Client: The target is a Nudix hydrolase domain-containing protein from Flavobacteriia: MKKIYRQAVMAVILNPDKKFLIGYSPRDKSYKFPQGGLEKGEDTISCIKRELKEELDYHLEERDILNVYQEKIAYPFPPDVHPVFIGQQLKIVKIRYNPKSNIIPQDDEFSVLHWISPEEMNQYNFEYREKAYHRALEICELI

The starting nanobody, numbered sequentially, is: QVQLVESGGGLVQPGRSLRLSCAASGYDIEFTSLAWYRQAPGKQRELVASITITDRTKYADSVKGRFTISRDNGKNTVYLQMNSLKPEDTAVYYCNVGRGQYWGQGTQVTVSS

Structure prediction before any mutation:
Amino acid sequence: MKKIYRQAVMAVILNPDKKFLIGYSPRDKSYKFPQGGLEKGEDTISCIKRELKEELDYHLEERDILNVYQEKIAYPFPPDVHPVFIGQQLKIVKIRYNPKSNIIPQDDEFSVLHWISPEEMNQYNFEYREKAYHRALEICELI
Amino acid sequence: QVQLVESGGGLVQPGRSLRLSCAASGYDIEFTSLAWYRQAPGKQRELVASITITDRTKYADSVKGRFTISRDNGKNTVYLQMNSLKPEDTAVYYCNVGRGQYWGQGTQVTVSS
């Protein structure tokens, strides 16, 4: 039996208060971290730079990358969410926020953005991603 | 090149206090977790205390209420304040950054009358 997980990258962007960035996705009707799928031949760094620019108009400098973790998180998609993939596996990139860069939602990926602490996670609906996101906070040393 | 230098160990009598320090160089501790581990002769290395990026702390049951982990990001240093020391606290104490990413060489703590 074949199981096809989309290979993706997510960003844990931390501000000086050690809060991380999440956004509401109107398409998914839930909150998520900035993230996106790897394109053919793309490495992790190139992918996250591209996704942050596309989703947020955010210019990521390599000096602001705090860590690229080897452990991935994964979550299944609900039925009929994606025509090819049954879920997603994500590499996690921890990033120091550069306040000189823009953070402006692009392409209707996010309608609103929030900086939150780990304790605030229960105030936001992450739907099927929630358990995996809690694991990501552990991997990133926030909890 | 990342270096972790522990200090503050020594020989002390039961009931006394010690403060361990671990100064990091070549690595900024502000956005990482920090921990102290210890290893007694013939035993496995065990977690003593940890502190997250957001200053959440955890302690081994055997040291809770007696030991305090803290961090000073400005000095790039993590501390372990050890009060009411007992002979069973005798061990080599290791500083750890990034949940196993980097380790110090250890400092000996001996609690003996």
């Amino acid at each position: 039996m074949k199981k096809i997980y989309r290979q993706a990258v997510m960003a844990v962007i931390l501000n000086p208060d050690k809060k991380f960035l999440i956004g509401y996705s109107p398409r998914d009707k839930s909150y998520k971290f900035p993230q996106g799928g790897l394109e053919k031949g793309e490495d992790t760094i190139s992918c996250i730079k591209r996704e942050l620019k596309e989703e947020l108009d955010y210019h990521l400098e390599e000096r602001d990358i705090l860590n690229v973790y080897q452990e991935k998180i994964a979550y299944p998609f609900p039925p009929d969410v994606h025509p090819v993939f049954i879920g997603q596996q994500l590499k996690i990139v921890k990033i120091r926020y550069n306040p000189k860069s823009n953070i402006i939602p692009q392409d209707d990926e996010f309608s609103v953005l929030h900086w939150i602490s780990p304790e605030e996670m229960n105030q936001y609906n992450f739907e099927y991603r929630e358990k995996a996101y809690h694991r990501a906070l552990e991997i990133c040393e926030l909890i | 090149q990342v270096q972790l230098v522990e200090s503050g160990g020594g020989l002390v009598q039961p009931g006394r206090s010690l403060r361990l320090s671990c100064a990091a160089s070549g690595y900024d501790i502000e956005f990482t977790s920090l921990a102290w581990y210890r290893q007694a002769p013939g035993k496995q290395r065990e977690l003593v205390a940890s502190i997250t990026i957001t200053d959440r702390t955890k302690y081994a049951d055997s040291v809770k209420g007696r030991f305090t982990i803290s961090r000073d990001n400005g000095k790039n240093t993590v501390y372990l304040q050890m009060n009411s020391l007992k002979p069973e606290d005798t061990a080599v104490y290791y500083c750890n950054v990034g949940r196993g990413q980097y380790w110090g060489q250890g400092t000996q703590v001996t609690v003996s009358s």

Consultant: All structures and changes in binding here are predictions, not measurements.

Client: What happens with Asp28 to Ala in the binder's CDR1?

Consultant: Asp28 only grazes the target's Arg96. The variant is predicted to bind worse. Ala28 has no lasting contact, and although binder Thr54 gains packing on target Pro118, losing a negative charge near Arg96 probably matters more.

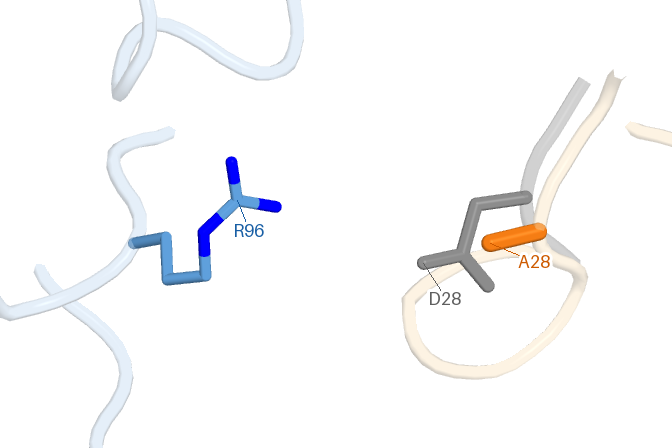
Asp28 to Ala beside Arg96, with the old side chain gray, the new one orange and target residues blue. Each close-up shows one of several predicted models, with close polar atoms joined by dashes; the text counts only contacts that most of the models share.

Client: And Gly98 to Arg, in CDR3?

Consultant: Gly98 makes marginal contact with target Glu141. The calculation strongly disfavors this replacement and finds no reliable binding pose. Arginine might seem a natural partner for glutamate, but there may be no room for it.

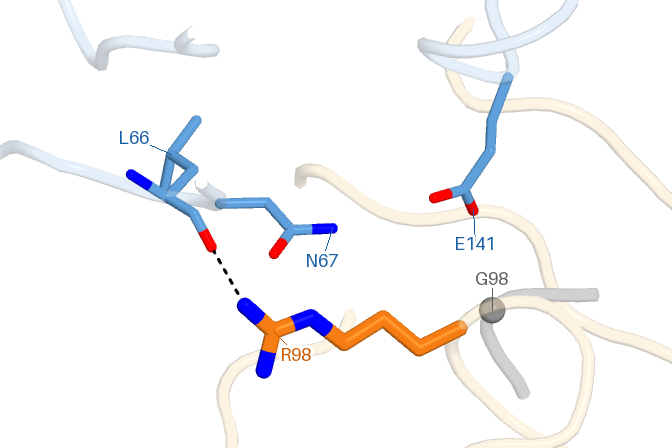
Gly98 to Arg, with target Leu66, Asn67 and Glu141.

Client: How about Gly98 to Leu with Arg99 to Gln?

Consultant: Next to that glycine, Arg99 hydrogen-bonds to the target backbone at Glu138 and Ile143 and rests against Glu141. This variant is far inferior by the score, with no dependable pose. Crowding at 98 or shorter reach at 99 could be responsible.

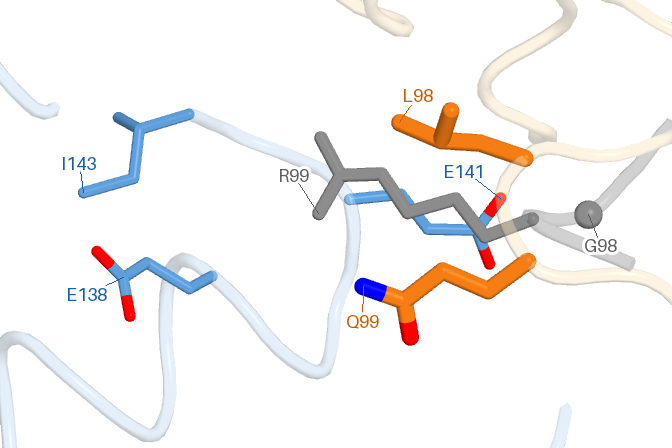
Gly98 to Leu and Arg99 to Gln, overlaid on the incumbent's pose, with target Glu138, Glu141 and Ile143.

Client: What of Thr32 to Ile in CDR1 and Thr52 to Val in CDR2?

Consultant: Thr32 hydrogen-bonds to target Glu141, while Thr52 lies against target Ile143. The pair is expected to reduce affinity greatly. Both hydroxyls disappear, but without a trustworthy pose, contacts cannot say which replacement matters.

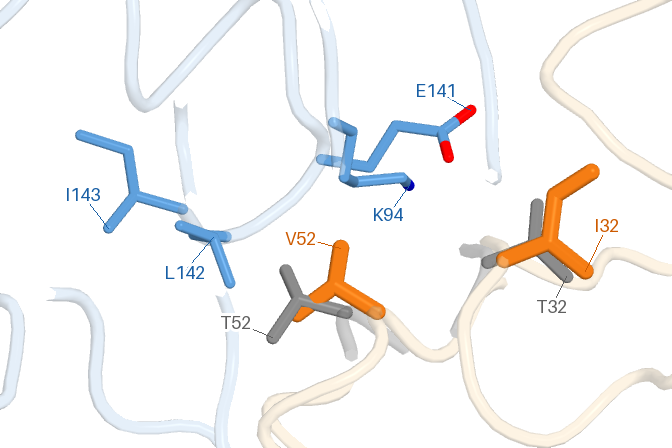
Thr32 to Ile and Thr52 to Val, with target Lys94, Glu141, Leu142 and Ile143.

Client: Suppose we change Ser33 to Ala in CDR1?

Consultant: Ser33 packs against target Glu141 and hydrogen-bonds to it through both backbone and side chain. The modelled interface improves, making this variant the incumbent. Ala33 keeps the backbone bond and packing, and binder Thr54 gains contact with target Pro118. The hydroxyl may not have repaid the cost of shedding its water.

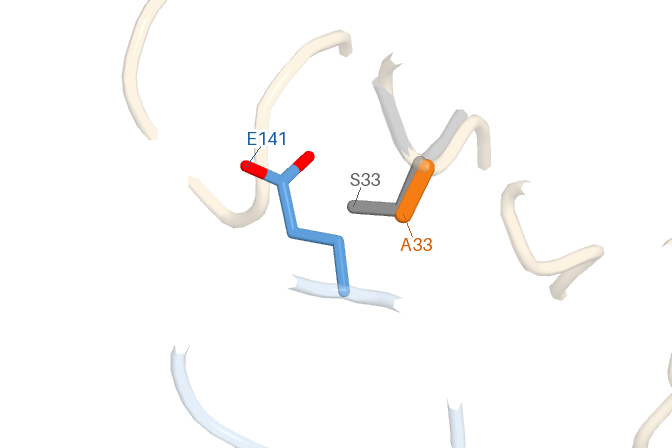
Ser33 to Ala beside target Glu141.

Client: How do Glu30 to Asp and Phe31 to Thr fare in that loop?

Consultant: Glu30 packs and forms a salt bridge with target Lys18. Phe31 nestles among the target's Leu14, Lys18, Leu66 and Arg96, its backbone bonding to Lys94. The variant is inferior by the score. The salt bridge and backbone bond survive, but of the packing only Thr31 against Leu66 remains, which probably explains the decline.

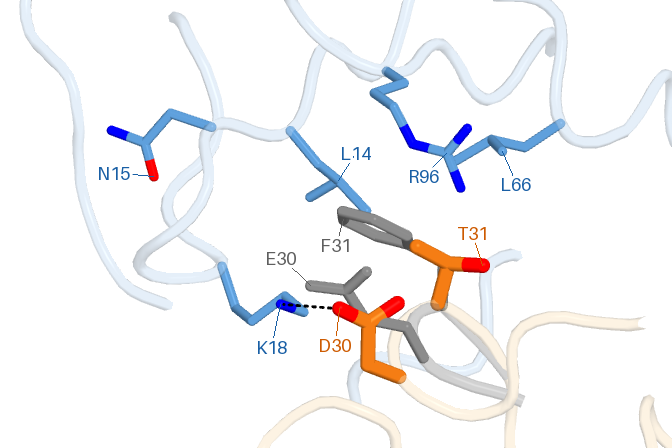
Glu30 to Asp and Phe31 to Thr, with target Leu14, Lys18, Leu66 and Arg96.

Client: What about Thr32 to Tyr?

Consultant: Thr32's partner is still target Glu141. Predicted binding is about unchanged, so the incumbent stays. Tyr32 instead leans on target Leu66 and hydrogen-bonds to its backbone, apparently an even trade.

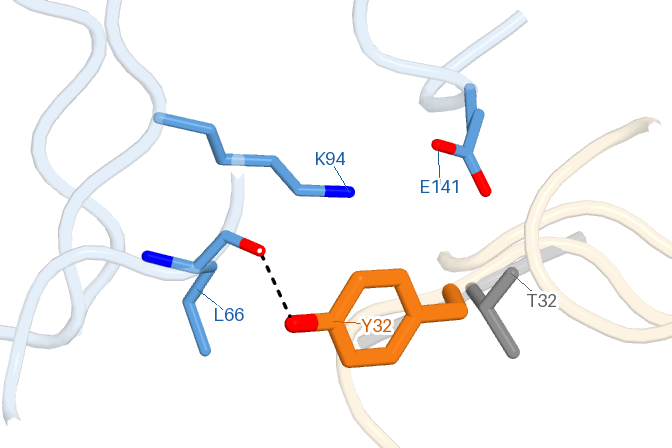
Thr32 to Tyr, with target Leu66, Lys94 and Glu141.

Client: And Thr54 to Leu in CDR2, with Arg99 to Lys?

Consultant: Thr54 touches target Pro118 and bonds to the Leu142 backbone, while Arg99 holds target Glu138, Glu141 and Ile143. The modelled interface deteriorates sharply. Lys99 preserves arginine's contacts. Leu54 packs against target Lys18, Pro118 and Leu142 but cannot make threonine's hydrogen bond, and binder Arg56 loses its packing on target Ile143. That casts suspicion on Leu54, though neither replacement appears alone.

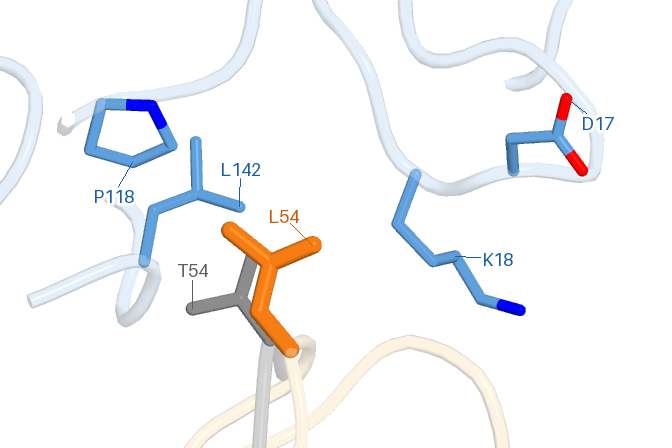
Thr54 to Leu, with target Lys18, Pro118 and Leu142.

Client: What does Arg99 to Pro do?

Consultant: Arg99 supplies those hydrogen bonds to the target backbone at Glu138 and Ile143. The variant is predicted to bind much worse. Pro99 retains only the packing on target Glu141; it has no hydrogen-bond donor and may also distort CDR3.

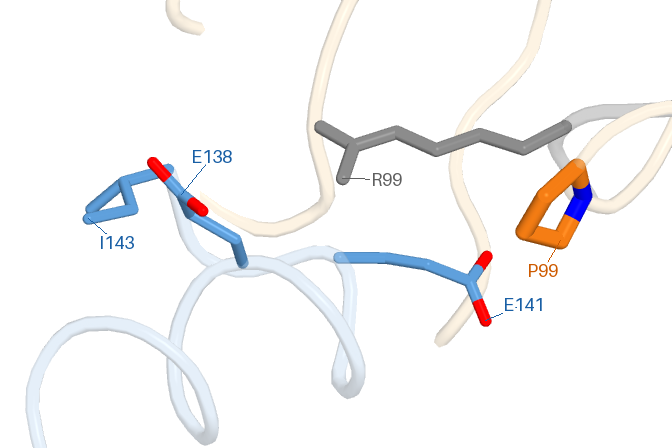
Arg99 to Pro, with target Glu138, Glu141 and Ile143.

Client: How about Ile53 to Val and Arg56 to Tyr, both in CDR2?

Consultant: Ile53 contacts the target's Lys18, Lys94, Glu141 and Leu142, pairing backbones with Glu141. Arg56 forms a salt bridge with target Glu119 and touches Ile143. The calculation favors this variant, which becomes the incumbent. Val53 gives up only Lys94, Tyr56 hydrogen-bonds to Glu119 and packs on it and Ile143, and binder Thr54 gains packing on Leu142. The loop may sit more snugly, but this comparison cannot divide the credit.

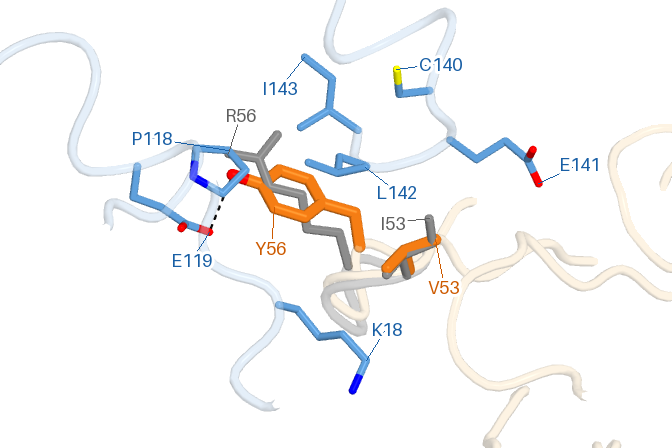
Ile53 to Val and Arg56 to Tyr, with target Lys18, Glu119, Glu141, Leu142 and Ile143.

Client: What happens with Phe31 to Tyr and Ala33 to Lys?

Consultant: Phe31 occupies the target patch around Leu14 and Leu66, and Ala33 sits on target Glu141. Together the replacements are expected to reduce affinity. Both keep their contacts, but binder Arg99 trades its backbone bond at target Ile143 for one at Ile139 and approaches the like-charged target Arg135. That indirect disturbance may be the cost.

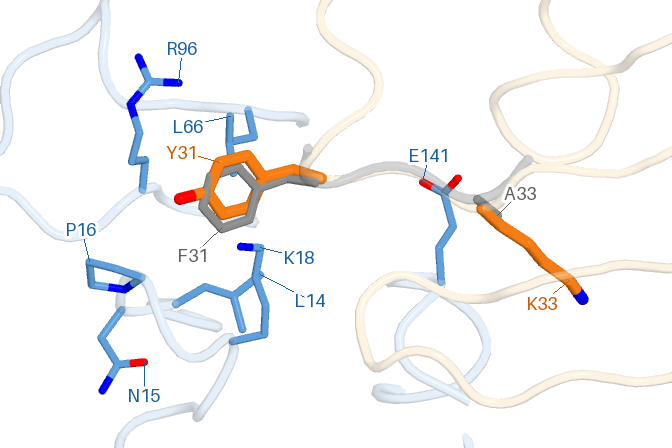
Phe31 to Tyr and Ala33 to Lys, with target Leu14, Lys18, Leu66, Arg96 and Glu141.

Client: And Thr32 to Phe?

Consultant: The incumbent's Thr32 hydrogen-bonds to target Glu141. The two designs are about level by the score, so the replacement is not kept. Phe32 packs against target Leu66, seemingly making up for the lost bond.

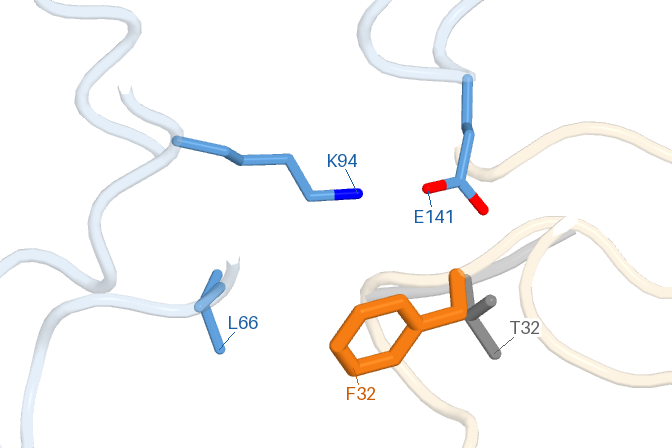
Thr32 to Phe, with target Leu66, Lys94 and Glu141.

Client: What if Thr32 to Phe comes with Gln101 to Arg in CDR3?

Consultant: Thr32 has its bond to target Glu141, whereas Gln101 has no persistent partner. This combination is expected to enhance affinity and becomes the incumbent. Phe32 packs on target Leu66 and Lys94, and Arg101 lies against target Asn67, hydrogen-bonding to it. Since Phe32 alone is neutral, arginine's longer reach probably supplies the gain, perhaps with the ring's help.

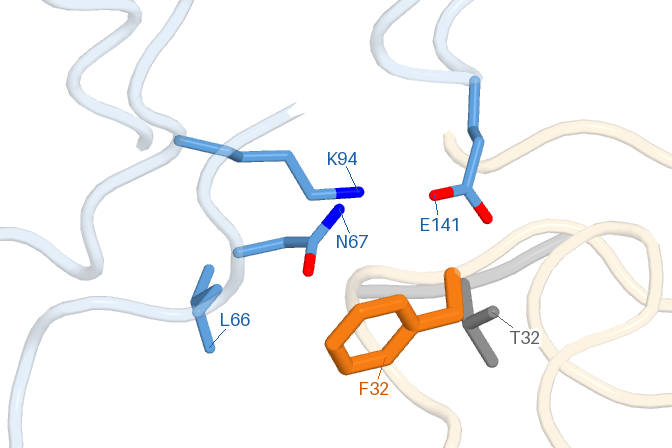
Thr32 to Phe, with target Leu66, Asn67, Lys94 and Glu141.

Client: How do Gly98 to Phe and Arg101 to Lys compare?

Consultant: Gly98 skims target Glu141, and Arg101 engages target Asn67. The variant is heavily disfavored by the calculation. Phe98 now touches Asn67, Lys101 has no stable contact, and binder Arg99 loses its bond to target Ile143. Bulk at 98 may displace the loop, though losing arginine could also contribute.

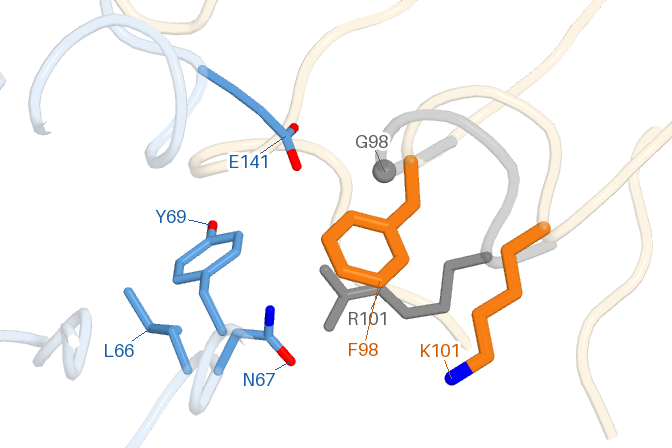
Gly98 to Phe and Arg101 to Lys, with target Leu66, Asn67, Tyr69 and Glu141.

Client: What about Tyr56 to Arg?

Consultant: Tyr56 bonds to target Glu119 and packs against it and Ile143. Expected affinity is essentially unchanged, and Tyr56 stays. Arg56 restores the salt bridge and still touches Ile143. Either seems to serve, suggesting that Val53 drives the earlier CDR2 gain, although the background now differs.

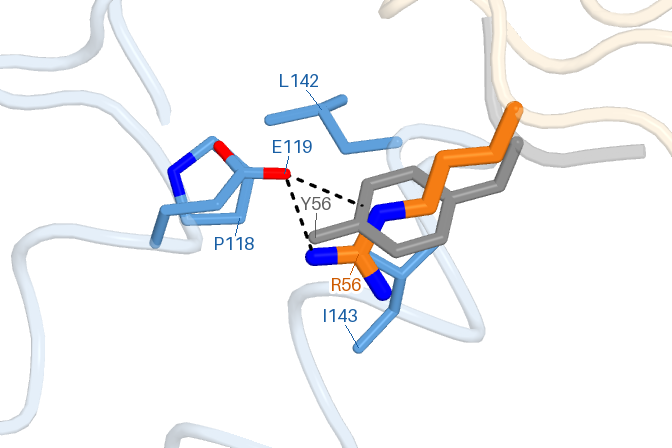
Tyr56 to Arg, with target Pro118, Glu119, Leu142 and Ile143.

Client: And Phe31 to Gly with Phe32 to Trp?

Consultant: Phe31 covers the target's Leu14, Lys18, Leu66 and Arg96, while Phe32 meets Leu66 and Lys94. Here the modelled interface deteriorates greatly. Gly31 keeps only the backbone bond to Lys94, and Trp32 shifts to target Asn67 and Glu141. Binder Glu30 and Val53 lose packing on Lys18, as does Tyr56 on Glu119. Emptying the Phe31 site plausibly loosens both loops, but Trp32 may share the blame.

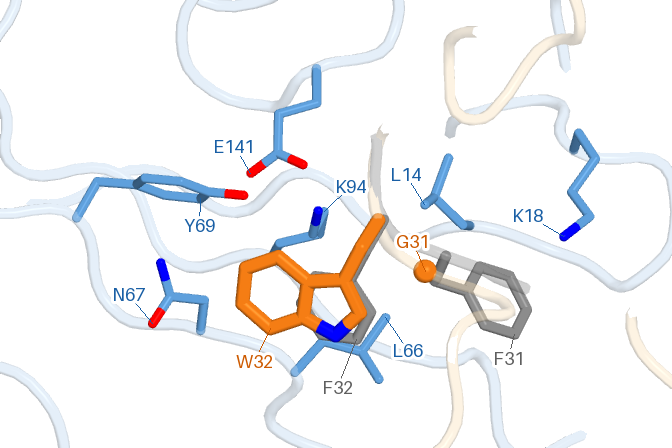
Phe31 to Gly and Phe32 to Trp, with target Leu14, Lys18, Leu66, Asn67, Lys94 and Glu141.

Client: Which design comes out best overall?

Consultant: The incumbent with Phe32, Ala33, Val53, Tyr56 and Arg101, which has a confidently modelled interface and is predicted to bind far better than the start. Its sequence is: QVQLVESGGGLVQPGRSLRLSCAASGYDIEFFALAWYRQAPGKQRELVASITVTDYTKYADSVKGRFTISRDNGKNTVYLQMNSLKPEDTAVYYCNVGRGRYWGQGTQVTVSS

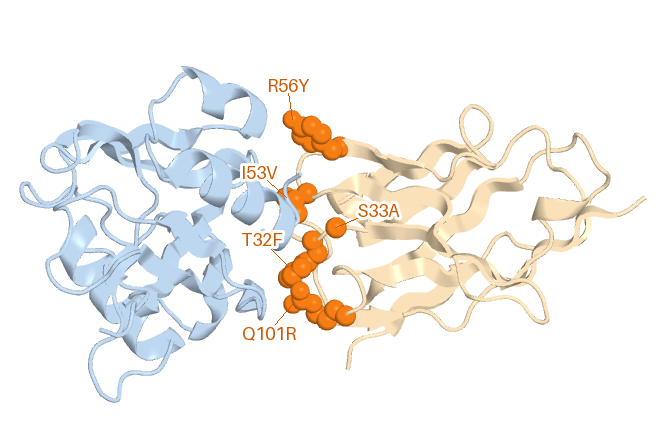
The final complex, target pale blue and binder pale orange, with side chains that differ from the start as orange spheres.

Client: So what does this target want from a binder?

Consultant: The predictions favor gripping the target's C-terminal stretch, Glu138 to Ile143, largely through its backbone. Binder Val53 pairs backbones with Glu141, Thr52 and Thr54 bond to Leu142, and Arg99 reaches Glu138 and Ile143. A small Ala33 fits against Glu141, and either tyrosine or arginine at 56 bridges Glu119 and Ile143.

On the neighbouring strands, they favor phenylalanine at binder position 31 against target Leu14 and Leu66, flanked by the acidic Asp28 and Glu30, which form salt bridges with target Arg96 and Lys18 in the final model. Binder position 32 accepts threonine, tyrosine or phenylalanine, and arginine suits 101, facing target Asn67.

The calculation argues against removing the charge at 28, placing bulk at 98 or putting proline at 99. With less certainty, because those replacements come in pairs, it also warns against shrinking Phe31, putting lysine at 33, or stripping the hydroxyls from Thr52 and Thr54.